# Reading a nanobody interface, side chain by side chain

An arginine stands out at this site, a long, charged side chain beside a largely hydrophobic helical surface. It belongs to our target, a bacterial HTH arsR-type domain-containing protein, and our binder is a nanobody. Every structure and outcome here is computed, and none rests on a binding measurement.

Target sequence: MTMVAGPPWDGLDKIIHVRARLGIVASLAARGAMSFGDLKETLEMSDGNLSVHVRTLEEAGYLEVTKEFVRRRPRTTMRLTTRGEQAFRDYVDCLESIVSPNNKR

Starting nanobody: EVQLLESGGGLVQPGGSLRLSCAASGRITILAMVAWFRQAPGKERELVSEINWEGNTYYADSVKGRFTISRDNSKNTLYLQMNSLKPEDTAVYYCNAFVVVRRRIGLYWGQGTLVTVSS

This is the structural model for those sequences.
């Protein structure tokens, strides 16, 4: 069911609706788990900038960070949580409803 | 498939103006969170300007007051008007956008357009 509600922007998740964080969430949704280095390269972000936004998403419960070893080298891997996956889907749905409030109706 | 294609670059004298365009093609529902980046030789790519869906804009301090970002959602096109150009603005300019297609969103880059500001 498509909802037509108040101001278009009220439904956009403010944690996701930041360029850097949308990039992180979208990348993880598309590719599954990614290392910090791969995500940094994909998004063209500095280490510091990426770290801040990863922490924000982790604190919101949208992603989880796992440390593991690959060939005796530490590797930090990020993936979306179930809550993060749902929040991302809701965000995209909200965007589409803003653009096409009467689409398909 | 979604593609972003920049145009409008070229050689211009200091103090001159250029208008860059970025046309998005493909089966696009929304062109969301669009931006211009630039990369000068030997430097890292940097954010120049951004416009979000609400229409809020951001400008890097080095271009504020001289550059204007805009978008035309009916044409899925992003623009950057560059006035009072300086040699330090010389760079390859890239458009970048989050594009929604059928409940999926992806991040896309154009191939870039070269702007050279030189006497």
């Amino acid at each position: 069911m498509t909802m037509v509600a108040g101001p278009p922007w009220d439904g956009l998740d403010k944690i996701i609706h930041v360029r850097a964080r949308l990039g992180i969430v979208a990348s993880l949704a598309a590719r599954g788990a990614m290392s910090f280095g791969d995500l940094k390269e994909t998004l063209e972000m500095s280490d510091g900038n990426l770290s801040v936004h990863v922490r924000t998403l982790e604190e919101a419960g949208y992603l989880e960070v796992t440390k593991e070893f690959v060939r005796r080298r530490p590797r930090t891997t990020m993936r979306l949580t179930t809550r993060g996956e749902q929040a991302f889907r809701d965000y995209v749905d909200c965007l589409e409803s803003i653009v096409s409030p009467n689409n398909k109706r | 498939e979604v593609q972003l294609l920049e145009s409008g670059g070229g050689l211009v004298q200091p103090g001159g103006s250029l208008r860059l365009s970025c046309a998005a093609s493909g089966r696009i529902t929304i062109l969301a969170m669009v931006a211009w980046f630039r990369q000068a030789p030997g430097k890292e790519r940097e954010l120049v300007s951004e416009i979000n869906w609400e229409g809020n804009t951001y400008y890097a301090d080095s271009v504020k007051g001289r550059f204007t970002i805009s978008r035309d959602n009916s044409k899925n096109t992003l623009y950057l008007q560059m006035n009072s150009l300086k040699p330090e603005d010389t760079a390859v300019y890239y458009c970048n956008a989050f594009v929604v297609v059928r409940r999926r969103i992806g991040l896309y880059w154009g191939q870039g357009t070269l702007v050279t500001v030189s006497s």

Numbering is sequential along each chain, without an antibody scheme. Each variant is made from, and compared with, the current lead, the best design so far.

## 1. Glu54Phe

Can CDR2 trade an acid for a ring with Glu54Phe?

Prediction: The variant is predicted to bind worse, with no reliable binding arrangement. Glu54 rests against the target's Trp9 and hydrogen-bonds to its His17, a bond phenylalanine cannot make.

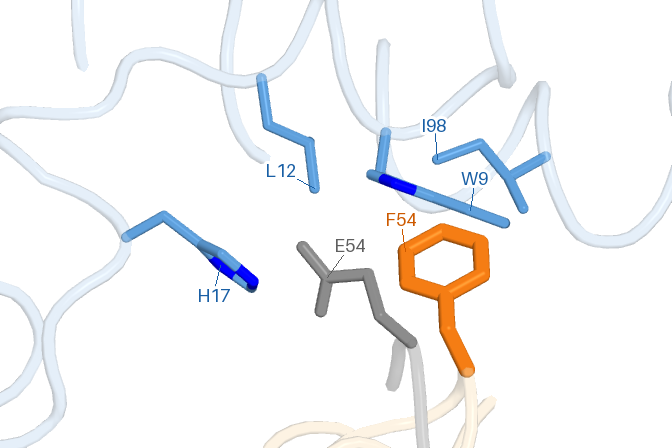
Glu54Phe near Trp9, Leu12, His17 and Ile98, with the old side chain gray, the new one orange and target residues blue. Throughout, dashed lines are the polar contacts of just the one model drawn; the text follows the consensus of the predictions, so the two can differ.

## 2. Phe98Val

What does Phe98Val do in CDR3?

Prediction: A large predicted loss, with no dependable placement. Phe98 covers the target's Arg19, Leu22 and Gly23, and valine is probably too short to replace it.

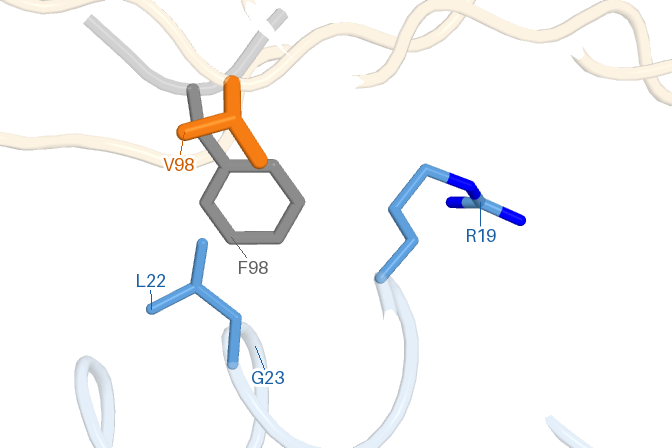
Phe98Val beside target Arg19, Leu22 and Gly23.

## 3. Phe98Met + Arg104Leu

How does CDR3 take Phe98Met + Arg104Leu?

Prediction: The pair underperforms in silico, and its position is uncertain. Arg104 only grazes the target's Val92, so flexible methionine replacing the ring is the likelier cause, though neither is tested alone.

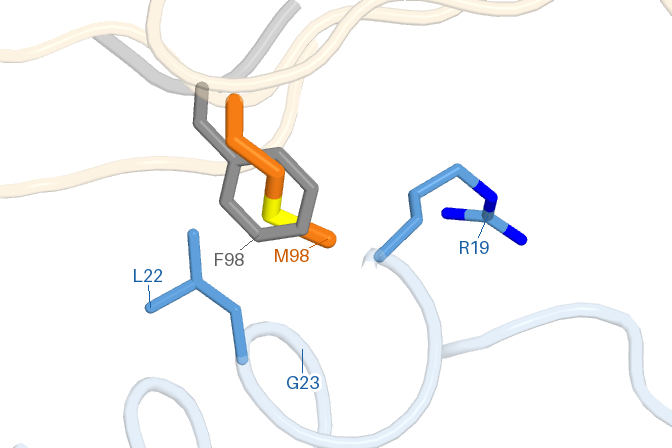
Phe98Met beside target Arg19, Leu22 and Gly23.

## 4. Val34Ser + Val100Arg

Is there room for polarity with Val34Ser + Val100Arg?

Prediction: This variant is predicted to bind much more weakly, without a trustworthy pose. Val100 leans on the target's Glu96, while Val34 makes no lasting contact and may support the nanobody's fold. Either change could be responsible.

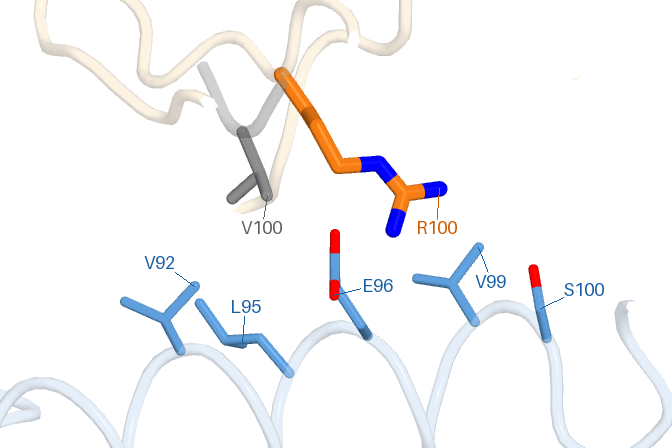
Val100Arg overlaid on the earlier pose, near target Val92, Leu95 and Glu96.

## 5. Ile30Lys + Phe98Tyr

What follows from Ile30Lys + Phe98Tyr?

Prediction: These are predicted to impair binding severely, and no convincing complex emerges. Lysine brings charge where Ile30 meets the target's Leu95 and Val99, and tyrosine adds a hydroxyl near its Leu22. Both may be costly to bury.

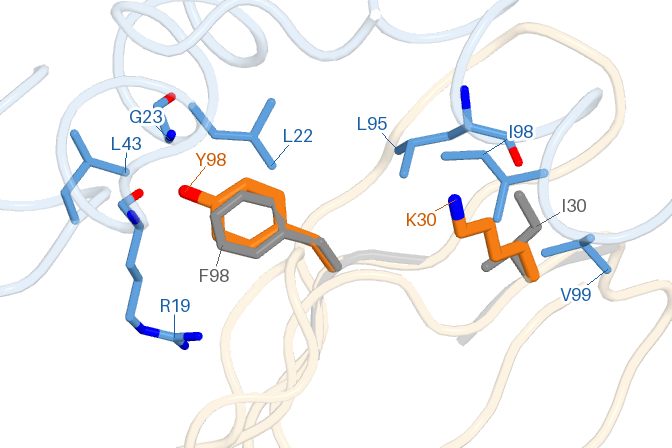
Ile30Lys + Phe98Tyr overlaid on the earlier pose, near target Arg19, Leu22, Leu95 and Val99.

## 6. Trp53Phe + Ile105Leu

Does hydrophobic shape matter in Trp53Phe + Ile105Leu?

Prediction: The pair is predicted to bind better and becomes the current lead. Trp53 touches the target's Ile98 and Val99, whereas Phe53 nestles among Trp9, Leu12, His17, Leu95 and Ile98. Leu105 keeps isoleucine's target partners, Leu22, Phe88 and Val92. The smaller ring may fit better, but credit cannot be divided.

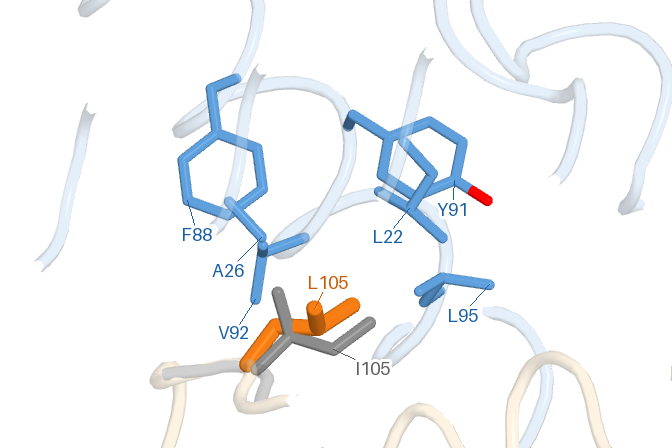
Ile105Leu among target Leu22, Phe88, Tyr91 and Val92.

## 7. Arg102His + Arg104Ser

What happens when CDR3 sheds charge through Arg102His + Arg104Ser?

Prediction: Predicted binding is about unchanged, and the lead stays. Before and after, these positions merely brush the target's Glu96 and Val92, respectively.

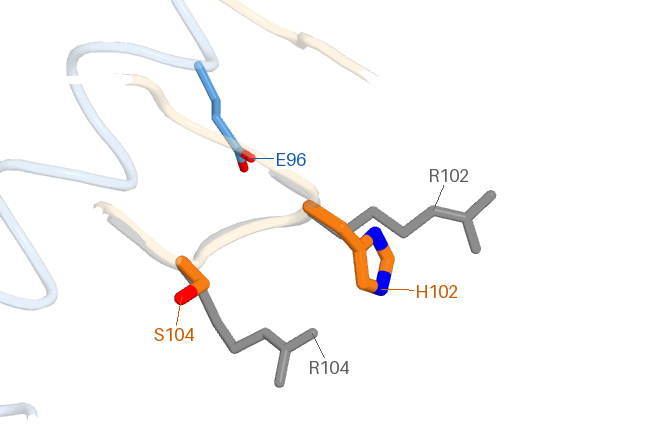
Arg102His + Arg104Ser near target Glu96.

## 8. Asn52Glu + Val100Glu

What about adding acids with Asn52Glu + Val100Glu?

Prediction: The variant underperforms badly in silico. The nanobody shifts: position 52 leaves the edge of the target's His17 for a salt bridge with Lys40, near the like-charged Asp47, and position 100 leaves Glu96 to pair with Lys67. CDR1 loses target Val18, Leu95 and Glu96, which the new bridges apparently cannot offset.

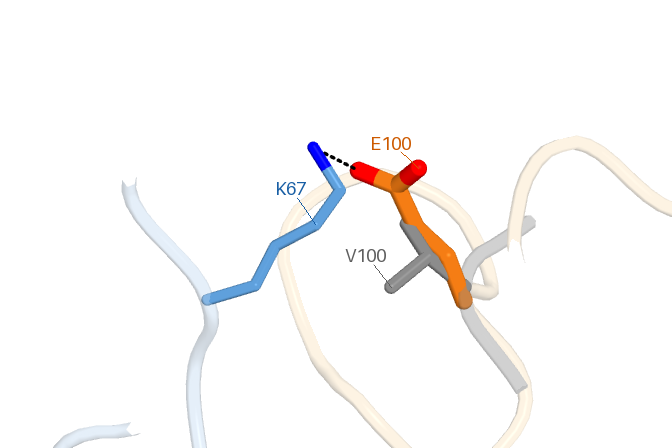
Val100Glu near target Lys67, with the old binder overlaid on the new pose.

## 9. Arg103Gly

How much does Arg103Gly change?

Prediction: No appreciable predicted gain or loss, so Arg103 stays. Glycine gives up a salt bridge to the target's Asp93 and packing against Glu96, but keeps the backbone hydrogen bond to Glu96. The side chain seems dispensable.

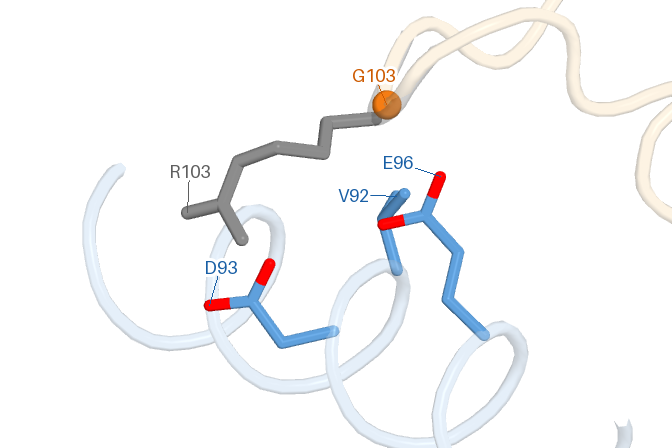
Arg103Gly near target Val92, Asp93 and Glu96.

## 10. Ala32Val

Can CDR1 accommodate Ala32Val?

Prediction: It is predicted to bind more tightly and takes the lead. Both residues touch the target's Leu95, and valine plausibly fills the space more fully, although binder Leu105 loses target Phe88.

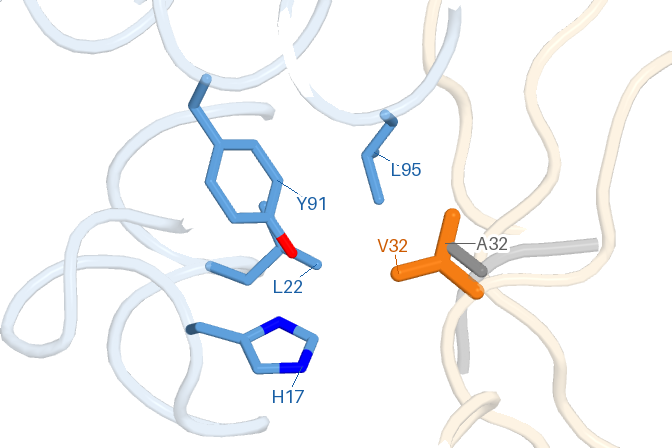
Ala32Val among target His17, Leu22, Tyr91 and Leu95.

## 11. Phe98Leu + Val100Pro

Where does Phe98Leu + Val100Pro take CDR3?

Prediction: To a large predicted loss, despite some contacts gained elsewhere. Leu98 keeps the target's Leu22 and Gly23 but misses Arg19, and position 100 moves from Glu96 to Leu95. Proline may distort the loop, though its effect is not isolated.

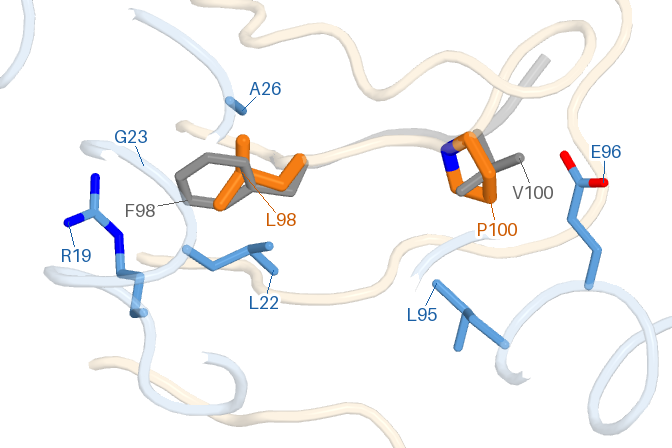
Phe98Leu + Val100Pro near target Arg19, Leu22, Leu95 and Glu96.

## 12. Ile30Leu

Does moving a methyl group, Ile30Leu, register?

Prediction: It is predicted to improve binding and is carried forward. Ile30 by now reaches only the target's Val99, while leucine spans Leu95 too. Binder Phe53 regains target Leu12 and His17, and this packing seems to outweigh Arg103's lost salt bridge.

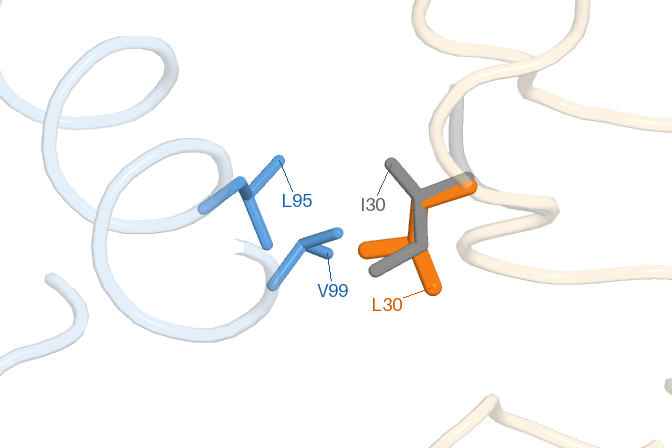
Ile30Leu against target Leu95 and Val99.

## 13. Met33Phe + Phe98Leu

What comes of Met33Phe + Phe98Leu?

Prediction: The pair outperforms the current lead in silico and replaces it. Phe33 keeps methionine's target partners, His17, Val18, Arg19 and Leu22, and Leu98 keeps the old ring's, including Arg19. Binder Val32 gains target Leu22 and Trp109 bonds to the Thr42 backbone, while Asn96's bond to Arg19 and Val100's contact with Glu96 disappear. The neighboring side chains may complement each other in size, so neither earns sole credit.

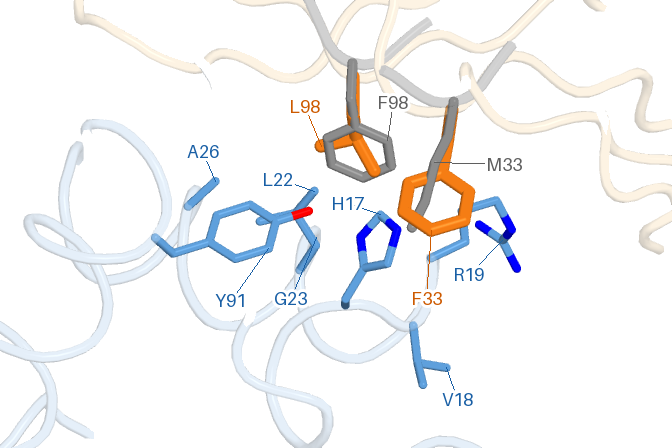
Met33Phe + Phe98Leu around target His17, Val18, Arg19, Leu22 and Gly23.

## 14. Glu54Asp

Will a shorter acid, Glu54Asp, serve?

Prediction: It is predicted to bind more weakly. Aspartate still touches the target's Trp9 but loses the His17 hydrogen bond, presumably for lack of reach.

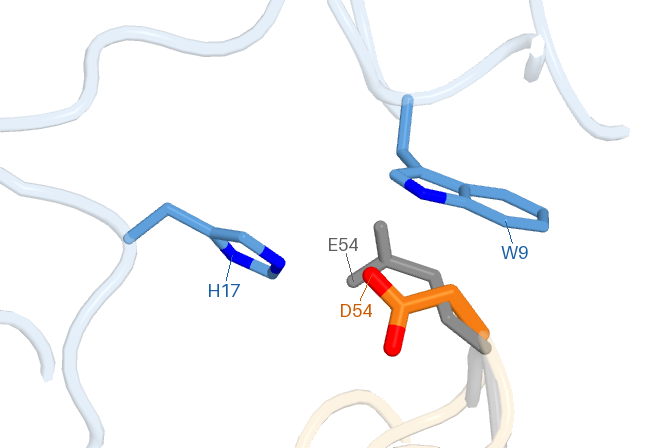
Glu54Asp beside target Trp9 and His17.

## 15. Glu54Tyr

And a polar ring, Glu54Tyr?

Prediction: A steep predicted loss. Tyrosine contacts the target's Trp9, Leu12 and His17 and bonds to the Trp9 backbone. However, the His17 bond goes and binder Phe53 loses Trp9, suggesting that the rings compete.

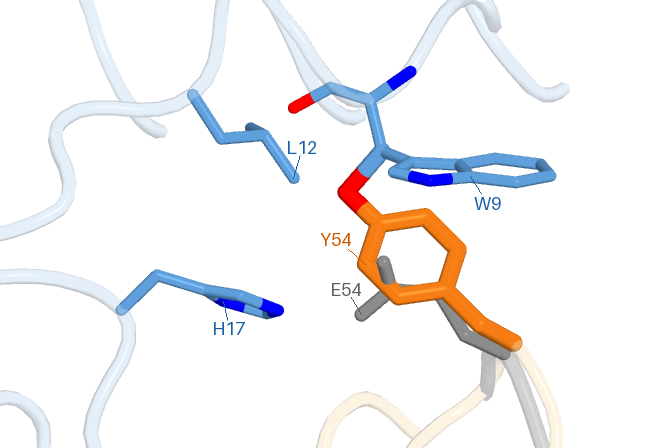
Glu54Tyr beside target Trp9, Leu12 and His17.

## 16. Phe53Glu

How does Phe53Glu fare next door?

Prediction: It is predicted to bind far worse. Glutamate only skims the target's Leu12 and His17, abandoning Trp9, Leu95 and Ile98, and binder Glu54 loses its hydrogen bond. Charge appears ill suited to this hydrophobic pocket.

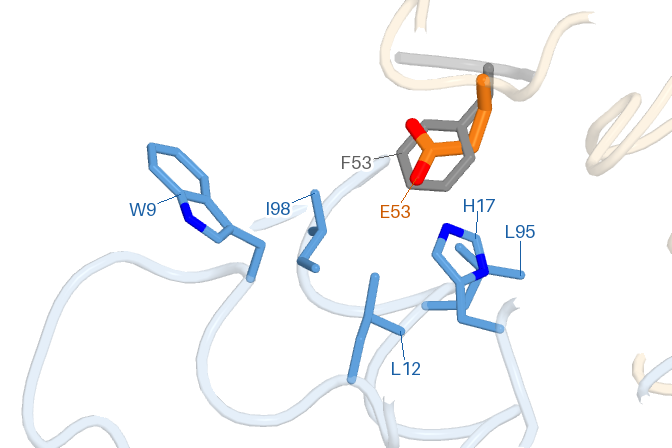
Phe53Glu among target Trp9, Leu12, His17, Leu95 and Ile98.

## 17. Phe33Tyr

What does a hydroxyl add in Phe33Tyr?

Prediction: The variant performs about equally in silico, and Phe33 stays. Tyrosine preserves the ring's contacts and bonds to the target's His17 backbone, perhaps only repaying the cost of taking its hydroxyl out of water.

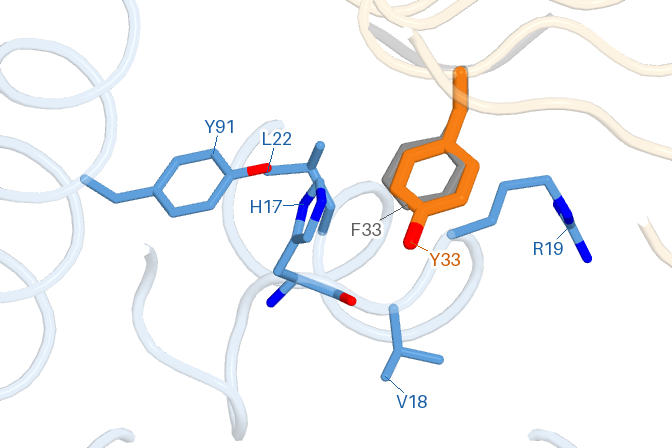
Phe33Tyr among target His17, Val18, Arg19, Leu22 and Tyr91.

## 18. Thr29Tyr + Asn52Met

Can the interface use Thr29Tyr + Asn52Met?

Prediction: The pair is predicted to impair binding greatly. Tyr29 keeps threonine's contact with the target's Val99 and adds Glu96 and a bond to Ser100, while position 52 still just grazes His17. Binder Leu105 loses target Val92 and Trp109 loses its Thr42 bond, hinting at poorer seating overall.

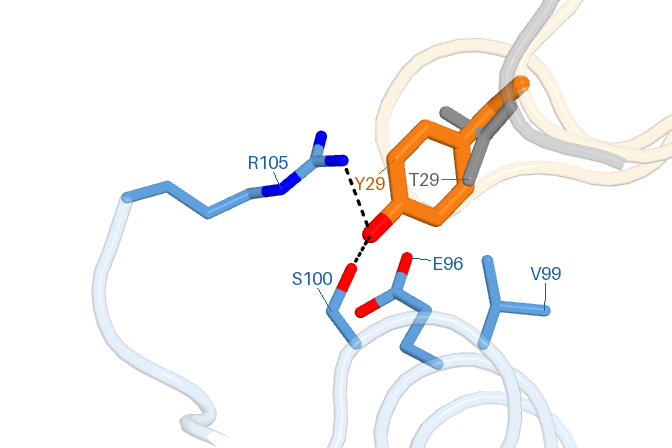
Thr29Tyr near target Glu96, Val99, Ser100 and Arg105.

## 19. Leu30Tyr

What does a larger side chain, Leu30Tyr, bring?

Prediction: It is predicted to bind much worse. Tyrosine retains the target's Leu95 and Val99 and adds packing and a backbone bond at Glu96, yet binder Leu105 loses target Val92. Crowding is possible, but the contacts do not explain so large a drop.

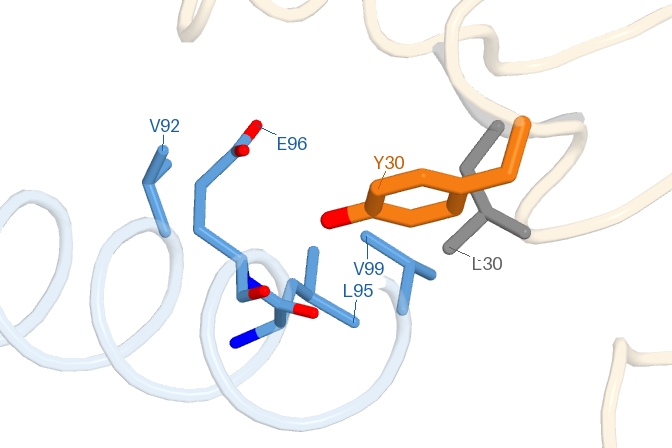
Leu30Tyr near target Val92, Leu95, Glu96 and Val99.

## What this target wants

The best design is variant 13, carrying Ile30Leu + Ala32Val + Met33Phe + Trp53Phe + Phe98Leu + Ile105Leu. It is predicted to bind far better than the start, with a confidently modelled interface.

Final nanobody: EVQLLESGGGLVQPGGSLRLSCAASGRITLLVFVAWFRQAPGKERELVSEINFEGNTYYADSVKGRFTISRDNSKNTLYLQMNSLKPEDTAVYYCNALVVVRRRLGLYWGQGTLVTVSS

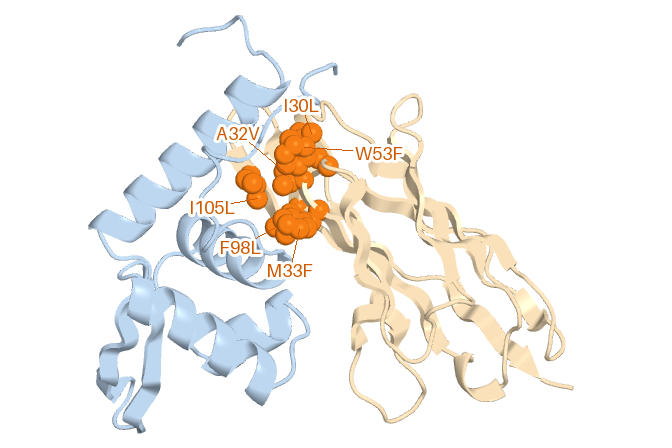
The final complex, with the target pale blue, the binder pale orange and side chains that differ from the start as orange spheres.

The predictions favor well-fitted hydrophobic side chains. Leu30 and Val32 cover the target's Leu95, Phe53 fills the pocket between its Trp9 and Ile98, and Leu105 meets its Leu22, Phe88 and Val92. Around the target's Arg19, they favor phenylalanine or tyrosine at binder position 33 together with Leu98, while binder Glu50 supplies a salt bridge. Position 54 does best with glutamate, which reaches target His17. Binder positions 102 to 104 tolerate the loss of their arginines.

The predictions disfavor charge at 53, tyrosine at 30, valine at 98, and rings or a shorter acid at 54. Replacing Val100 also fares badly, though always alongside another substitution. Extra hydrogen bonds and salt bridges are not predicted to pay when existing packing is lost.